Engineer: A binder at this site has to cover hydrophobic side chains on a helix and a neighbouring strand while accommodating the polar groups around them. The target is the urease accessory protein UreE from Bacillus, and the binder is an 85-residue miniprotein.

Target sequence: MIVEQIVTNIENMEKAEIEKRHIEKVYLESADLVKRIQRVKTDHNNEIGIRLKDPRDLVAGDILYMDDKNMIVIDVLSDDLLVIKPRSLKEMGTIAHQLGNRHLPAQFEENEMLVQYDYLVEELLQDLQIPYVREERKVKQAFRHIGHSHD

Starting binder: GFDDDEEALNYVYEHPSLDMMLAGFKHYRKAIGTDELPKHDVKLARRALLSGAKDSPKIMKKLKKATLLKDFIEVLEMLIAKALQ

The predicted pose of the binder on its target:
Amino acid sequence: MIVEQIVTNIENMEKAEIEKRHIEKVYLESADLVKRIQRVKTDHNNEIGIRLKDPRDLVAGDILYMDDKNMIVIDVLSDDLLVIKPRSLKEMGTIAHQLGNRHLPAQFEENEMLVQYDYLVEELLQDLQIPYVREERKVKQAFRHIGHSHD
Amino acid sequence: GFDDDEEALNYVYEHPSLDMMLAGFKHYRKAIGTDELPKHDVKLARRALLSGAKDSPKIMKKLKKATLLKDFIEVLEMLIAKALQ
């Protein structure tokens, strides 16, 4: 099977439509979400070729295939993260400035900033006394550098 | 005295730092659900962006009037636009 287009994302589906179908999963590392051309295996050992025509990253919950009884969905493996919890605009600005100067990719979720674990970043957070925790977490999208043309 | 001003962050802004700060400020706005900021946050944010704004009378005027989080987001957007020219 070759997948050239994502059907939709599971978050866009009604719960009843999800529940009536068997879910077959493709597990990807978060770093592989940027690979629009790749061969993958499902948790049922079915091989799928992904060759997206449109320029976009894969995201967690993307549906590669769907019919009346089945769907094949991307699930992302956990990353070892620093989950940064700024308590003020000052703390948010400080850590954003420092990470930006180091060209480190980050994601923002709720009142949290997420970066992949790096002991030097952990030392920086400790020096700045900015609250954080280290934990394994599934991210929705790949880590990419934040740029002025991004929304 | 030497209260909030000594804690102010005075950054030398580079383009990647400005982009990350903009993303962070936009996210913080969504997280707190308001543009209202405590007075000391307003002073610190104004101080933090001062060095980037000092060479542009338009940006400096905008920064001096900024009191809401959306105002500081606009200043960051102006600083990024200046840095890209």

Analyst: The structures and the effects on binding are all computed, not measured, and may be mistaken. Each step makes a mutation in the incumbent, the best binder so far, and is compared with it.

Engineer: What does F25L do in the binder's first helix?

Analyst: Predicted binding is much weaker. F25 rests against target L89, and with leucine there is no reliable bound arrangement. Leucine is still hydrophobic, so the position probably needs the reach or flat face of the ring.

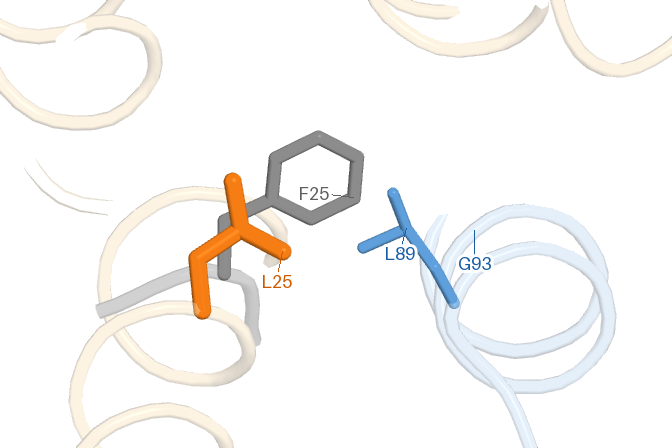
F25L near target L89 and G93, with the old side chain in gray, the new one in orange and target residues in blue. Each close-up shows one of several predicted models, with close polar atoms joined by dashes; a bond that most other predictions lack is treated as absent in the text.

Engineer: And L37E, in a loop?

Analyst: It ranks lower. Binder L37 also touches target L89, and the glutamate variant cannot be placed with confidence. A carboxylate is presumably a poor partner for that hydrocarbon side chain.

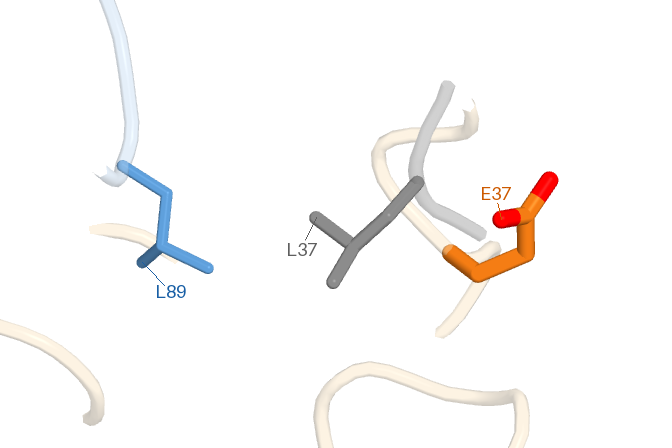
L37E beside target L89.

Engineer: How about S17N in helix 1, one polar residue for another?

Analyst: A large predicted loss. S17 sits against target H97 and hydrogen-bonds to it, while asparagine leaves the docking uncertain. Asparagine can form hydrogen bonds too, but its amide may be too bulky for a space that suits a hydroxyl.

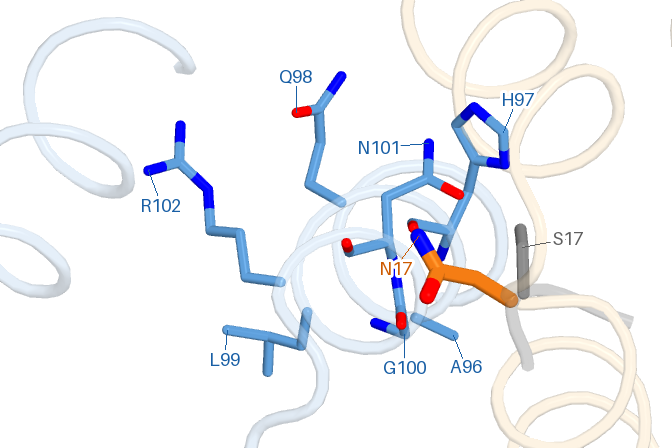
S17N laid onto the earlier design's pose, with target residues A96 through R102.

Engineer: Farther along that helix, what comes of A31M?

Analyst: Predicted binding is stronger, and this becomes the incumbent. Alanine and methionine both contact target N111, so the longer, flexible side chain may simply cover that loop more fully. Elsewhere, binder S17 loses its packing against target H97.

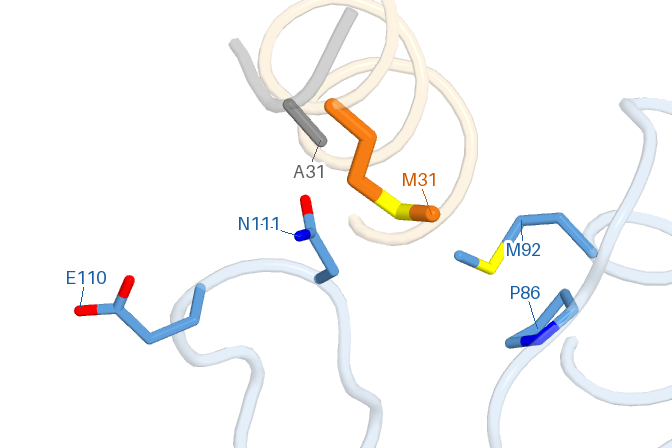
A31M among target P86, M92, E110 and N111.

Engineer: With M31 carried forward, what about L69R in helix 4?

Analyst: It ranks far lower. Binder L69 is another partner of target L89, and arginine yields no dependable complex. A long, charged side chain likely disrupts the nonpolar packing there.

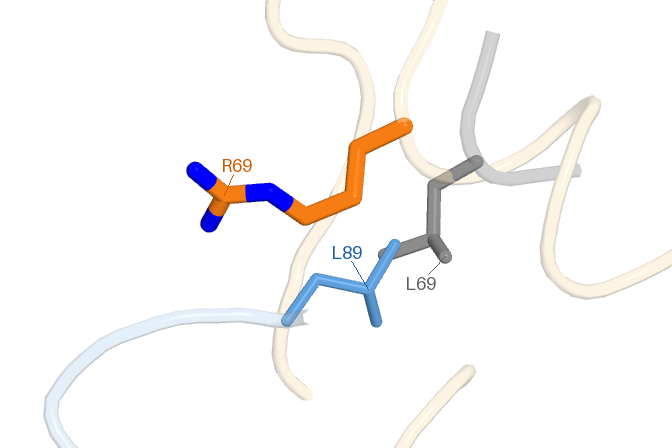
L69R laid onto the earlier design's pose, next to target L89.

Engineer: And L69F at the same position?

Analyst: Also a large predicted loss. Leucine's contact with target L89 again gives way to an uncertain placement. Since both a charged and an aromatic replacement fare badly, leucine's size and shape seem to matter beyond its hydrophobicity.

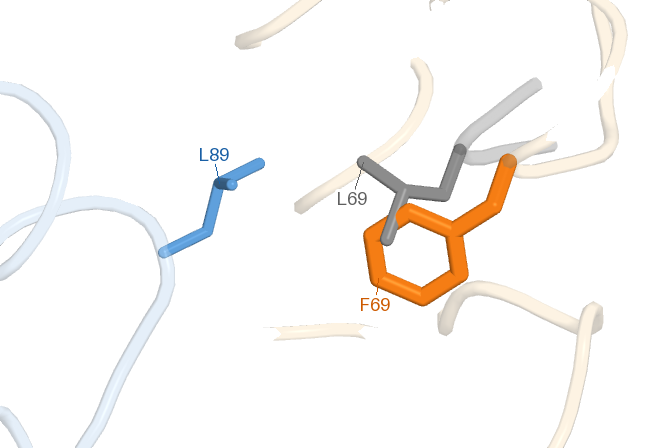
L69F next to target L89.

Engineer: Back in helix 1, how does M20I fare?

Analyst: Predicted binding is far weaker. M20 lies among target A96, G100, A106, F108, M113 and I146, where helix, strands and a loop meet. The isoleucine variant has no convincing fit. Methionine can probably thread into this recess, whereas isoleucine is shorter and branches close to the backbone.

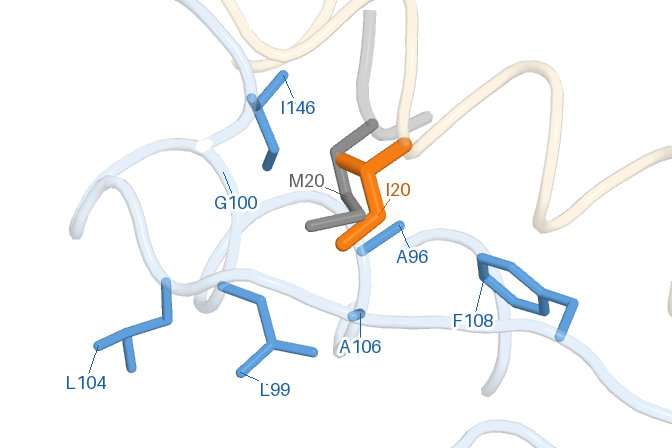
M20I with target A96, L99, G100, L104, A106, F108 and I146.

Engineer: What happens with E14T, in the loop before that helix?

Analyst: A predicted gain, so T14 joins M31 in the incumbent. E14 has no steady contact with the target, but threonine hydrogen-bonds to target N101. Binder S17 also regains its packing against target H97 and adds G100. The short polar side chain may help seat the start of the helix.

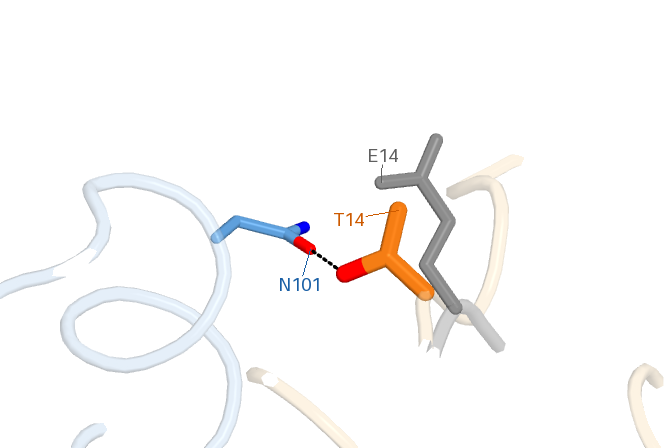
E14T beside target N101.

Engineer: What about G24Q, in the middle of helix 1?

Analyst: This step ranks far lower. G24 only grazes target M92 and F108, and glutamine leaves no trustworthy bound structure. Glycine's light contact could mean that the helix passes too close to the target to admit a long side chain.

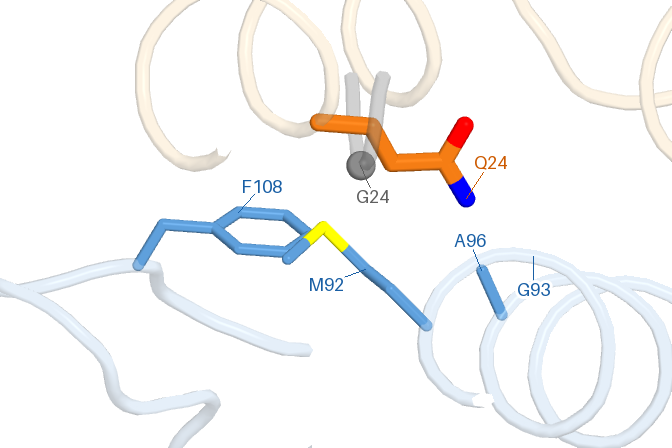
G24Q facing target M92, G93, A96 and F108.

Engineer: And G24A, which adds just a methyl group?

Analyst: Predicted binding is weaker, though the drop is smaller than with glutamine. Alanine makes fuller contact with target M92 and F108, and binder Y28 now reaches M92 too. Those added contacts don't explain the loss. Perhaps even a methyl crowds the interface.

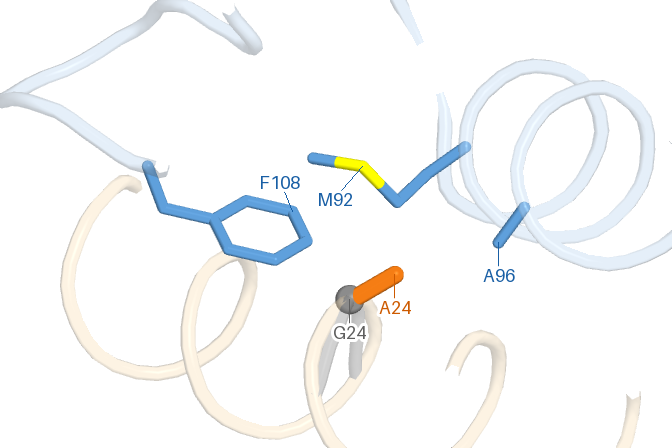
G24A facing target M92, A96 and F108.

Engineer: One helical turn on, what does Y28N do?

Analyst: It brings a large predicted loss. Y28 lies over target S88 and L89, and with asparagine the binder's position becomes doubtful. A small amide probably cannot replace the broad surface of the ring.

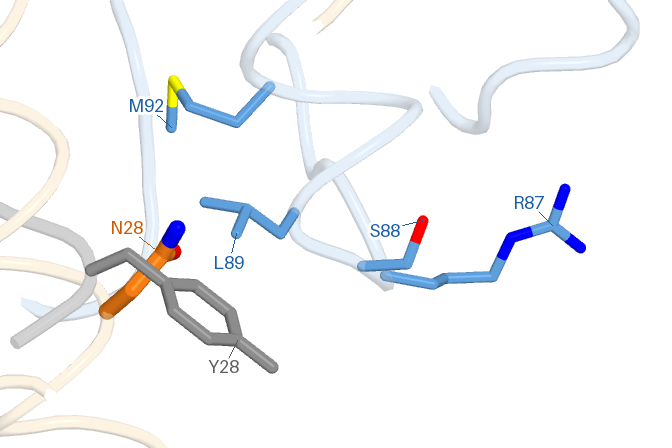
Y28N with target R87, S88, L89 and M92.

Engineer: How does the loop mutation L37P compare with the incumbent?

Analyst: It ranks far lower. Leucine reaches target L89, while the proline variant finds no reliable placement. Proline is shorter and restricts the backbone, which may reshape the loop. Together with the glutamate result, this suggests a need for a nonpolar side chain with leucine's reach.

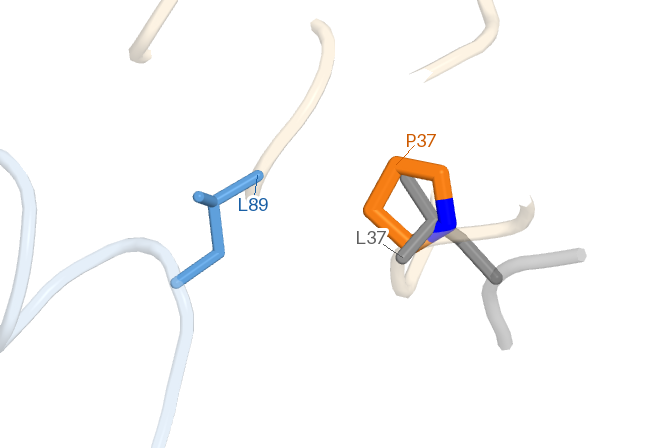
L37P beside target L89.

Engineer: What if helix 1 takes a charge, with G24E?

Analyst: Predicted binding is much weaker. Glycine's glancing contact with target M92 and F108 is replaced by an unresolved fit. Burying a charge could add a penalty, but neutral glutamine also does badly and alanine loses ground, so bulk is the likelier common cause.

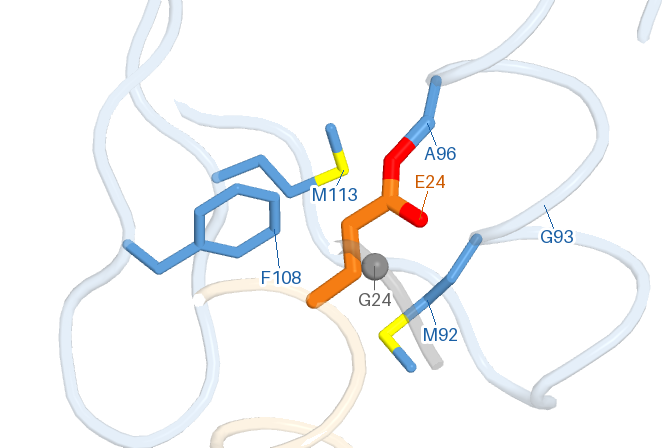
G24E among target M92, G93, A96, F108 and M113.

Engineer: And H27N, in the same helix?

Analyst: The ranking is about level, and the incumbent keeps histidine. H27 contacts target F108, E109 and E110 and hydrogen-bonds to the E110 backbone. Asparagine retains only F108, while the backbone of binder V12 gains a hydrogen bond to target H97. That may compensate, or histidine's extra contacts may contribute little.

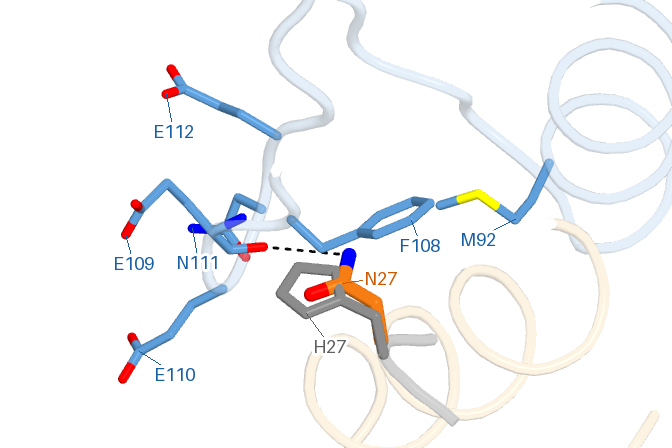
H27N with target M92 and F108 through E112.

Engineer: Returning to the loop before helix 1, what about T14Y?

Analyst: A predicted loss, so T14 stays. Its hydrogen bond to target N101 disappears, and tyrosine finds no steady partner. Binder M20 also loses target M113, although binder H27 gains a hydrogen bond to the backbone of target E112. Like glutamate, tyrosine may be too long to place its polar group at N101.

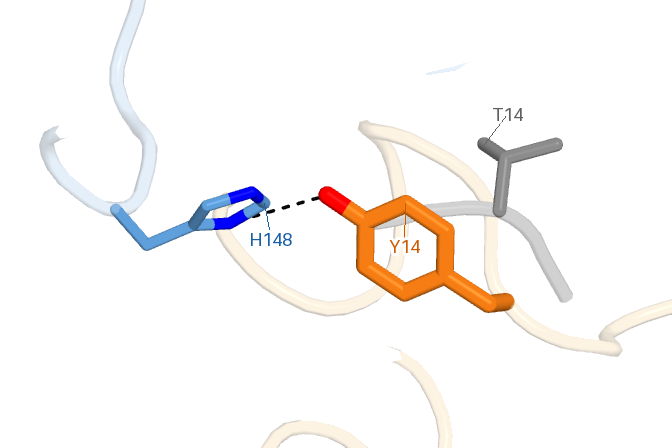
T14Y with the old binder laid onto the new pose, showing target H148.

Engineer: How does L44Y fare in helix 2?

Analyst: Predicted binding is much stronger, and Y44 enters the incumbent. Leucine touches only target K90. Tyrosine lies along target L89, K90 and G93 and hydrogen-bonds to the T94 backbone. Glycine leaves an open patch on a helix, which plausibly suits a flat ring with a polar tip.

Elsewhere, binder F25 gains contact with target G93, binder D41 meets target S88, and the backbone of binder V12 hydrogen-bonds to target H97. Binder M20 loses target L99. Part of the benefit may therefore come from the whole interface settling differently.

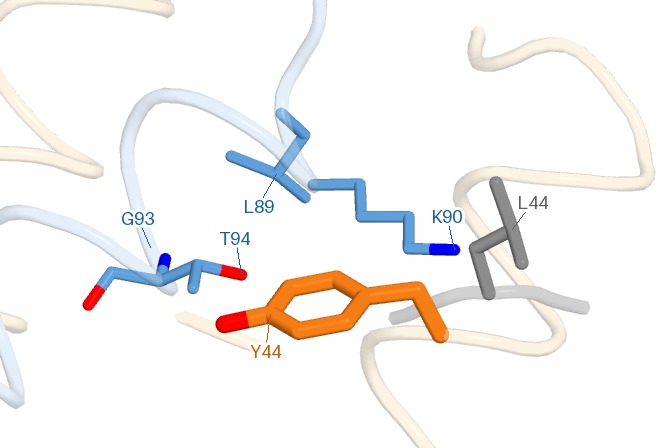
L44Y alongside target L89, K90, G93 and T94.

Engineer: With Y44 in place, what does F25N do in helix 1?

Analyst: It ranks far lower. F25 now covers target L89 and G93, and the asparagine variant cannot be docked with any certainty. As with leucine, removing the ring seems costly, and a polar amide is an unlikely match for this surface.

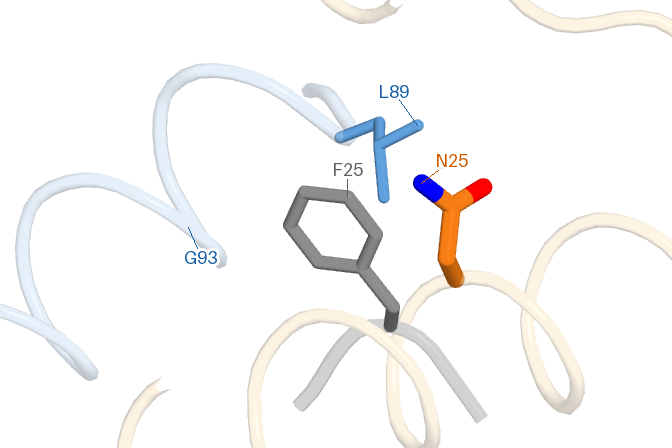
F25N near target L89 and G93.

Engineer: And P16Y, near the start of that helix?

Analyst: Predicted binding is essentially unchanged, so proline stays. Both residues contact target G100 and H103, while binder F25 loses its contact with target G93 in the variant. The position appears to have room for a larger ring without profiting from it.

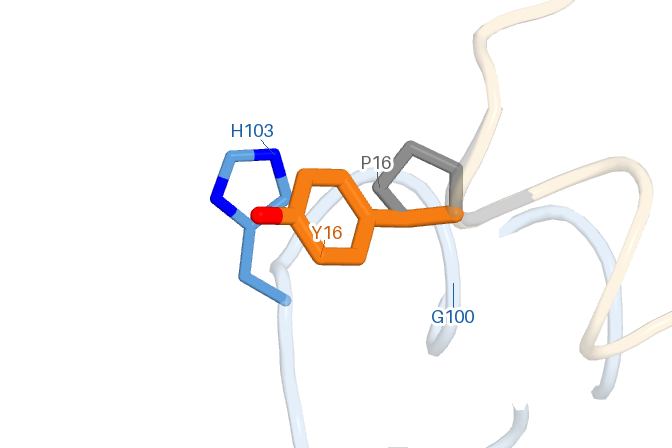
P16Y beside target G100 and H103.

Engineer: Which design comes out best overall?

Analyst: The one carrying A31M, E14T and L44Y. It ranks far higher than the start, and its interface is predicted with confidence.

Its sequence is: GFDDDEEALNYVYTHPSLDMMLAGFKHYRKMIGTDELPKHDVKYARRALLSGAKDSPKIMKKLKKATLLKDFIEVLEMLIAKALQ

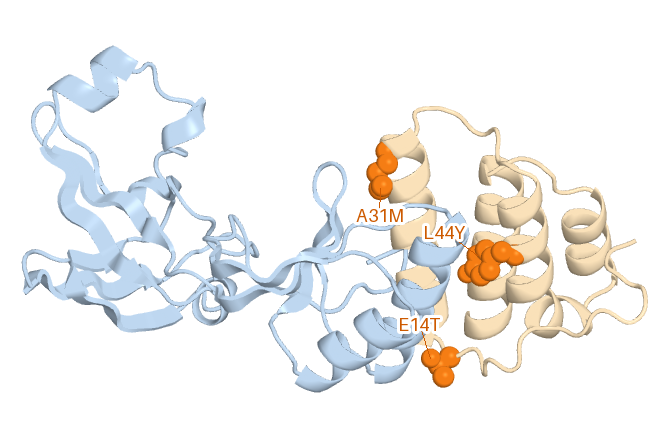
The whole final complex, with the target in pale blue, the binder in pale orange and the side chains from E14T, A31M and L44Y as orange spheres.

Engineer: So what does this target want from a binder?

Analyst: The predictions favor closely fitted hydrophobic packing in two places. Target L89 is surrounded by binder F25, Y28, L37, Y44 and L69, with aromatic rings preferred at 25, 28 and 44 and leucine at 37 and 69. The recess by target A96, F108 and I146 takes binder M20, whose unbranched chain does far better than isoleucine. Between those patches, binder position 24 does best as glycine.

Near target H97 and N101, the predictions favor small hydroxyl side chains, binder T14 and S17, both of which hydrogen-bond to N101 in the final model. Methionine is preferred to alanine at binder position 31, against target N111. Binder positions 16 and 27 look more tolerant, though each rests on a single substitution.

The changes to avoid are smaller replacements for the rings around target L89, charge at binder 37 or 69, proline at 37, branching at 20, and added bulk at 17, 24 or 69. In these models, a hydrophobic replacement still has to match the shape of its site.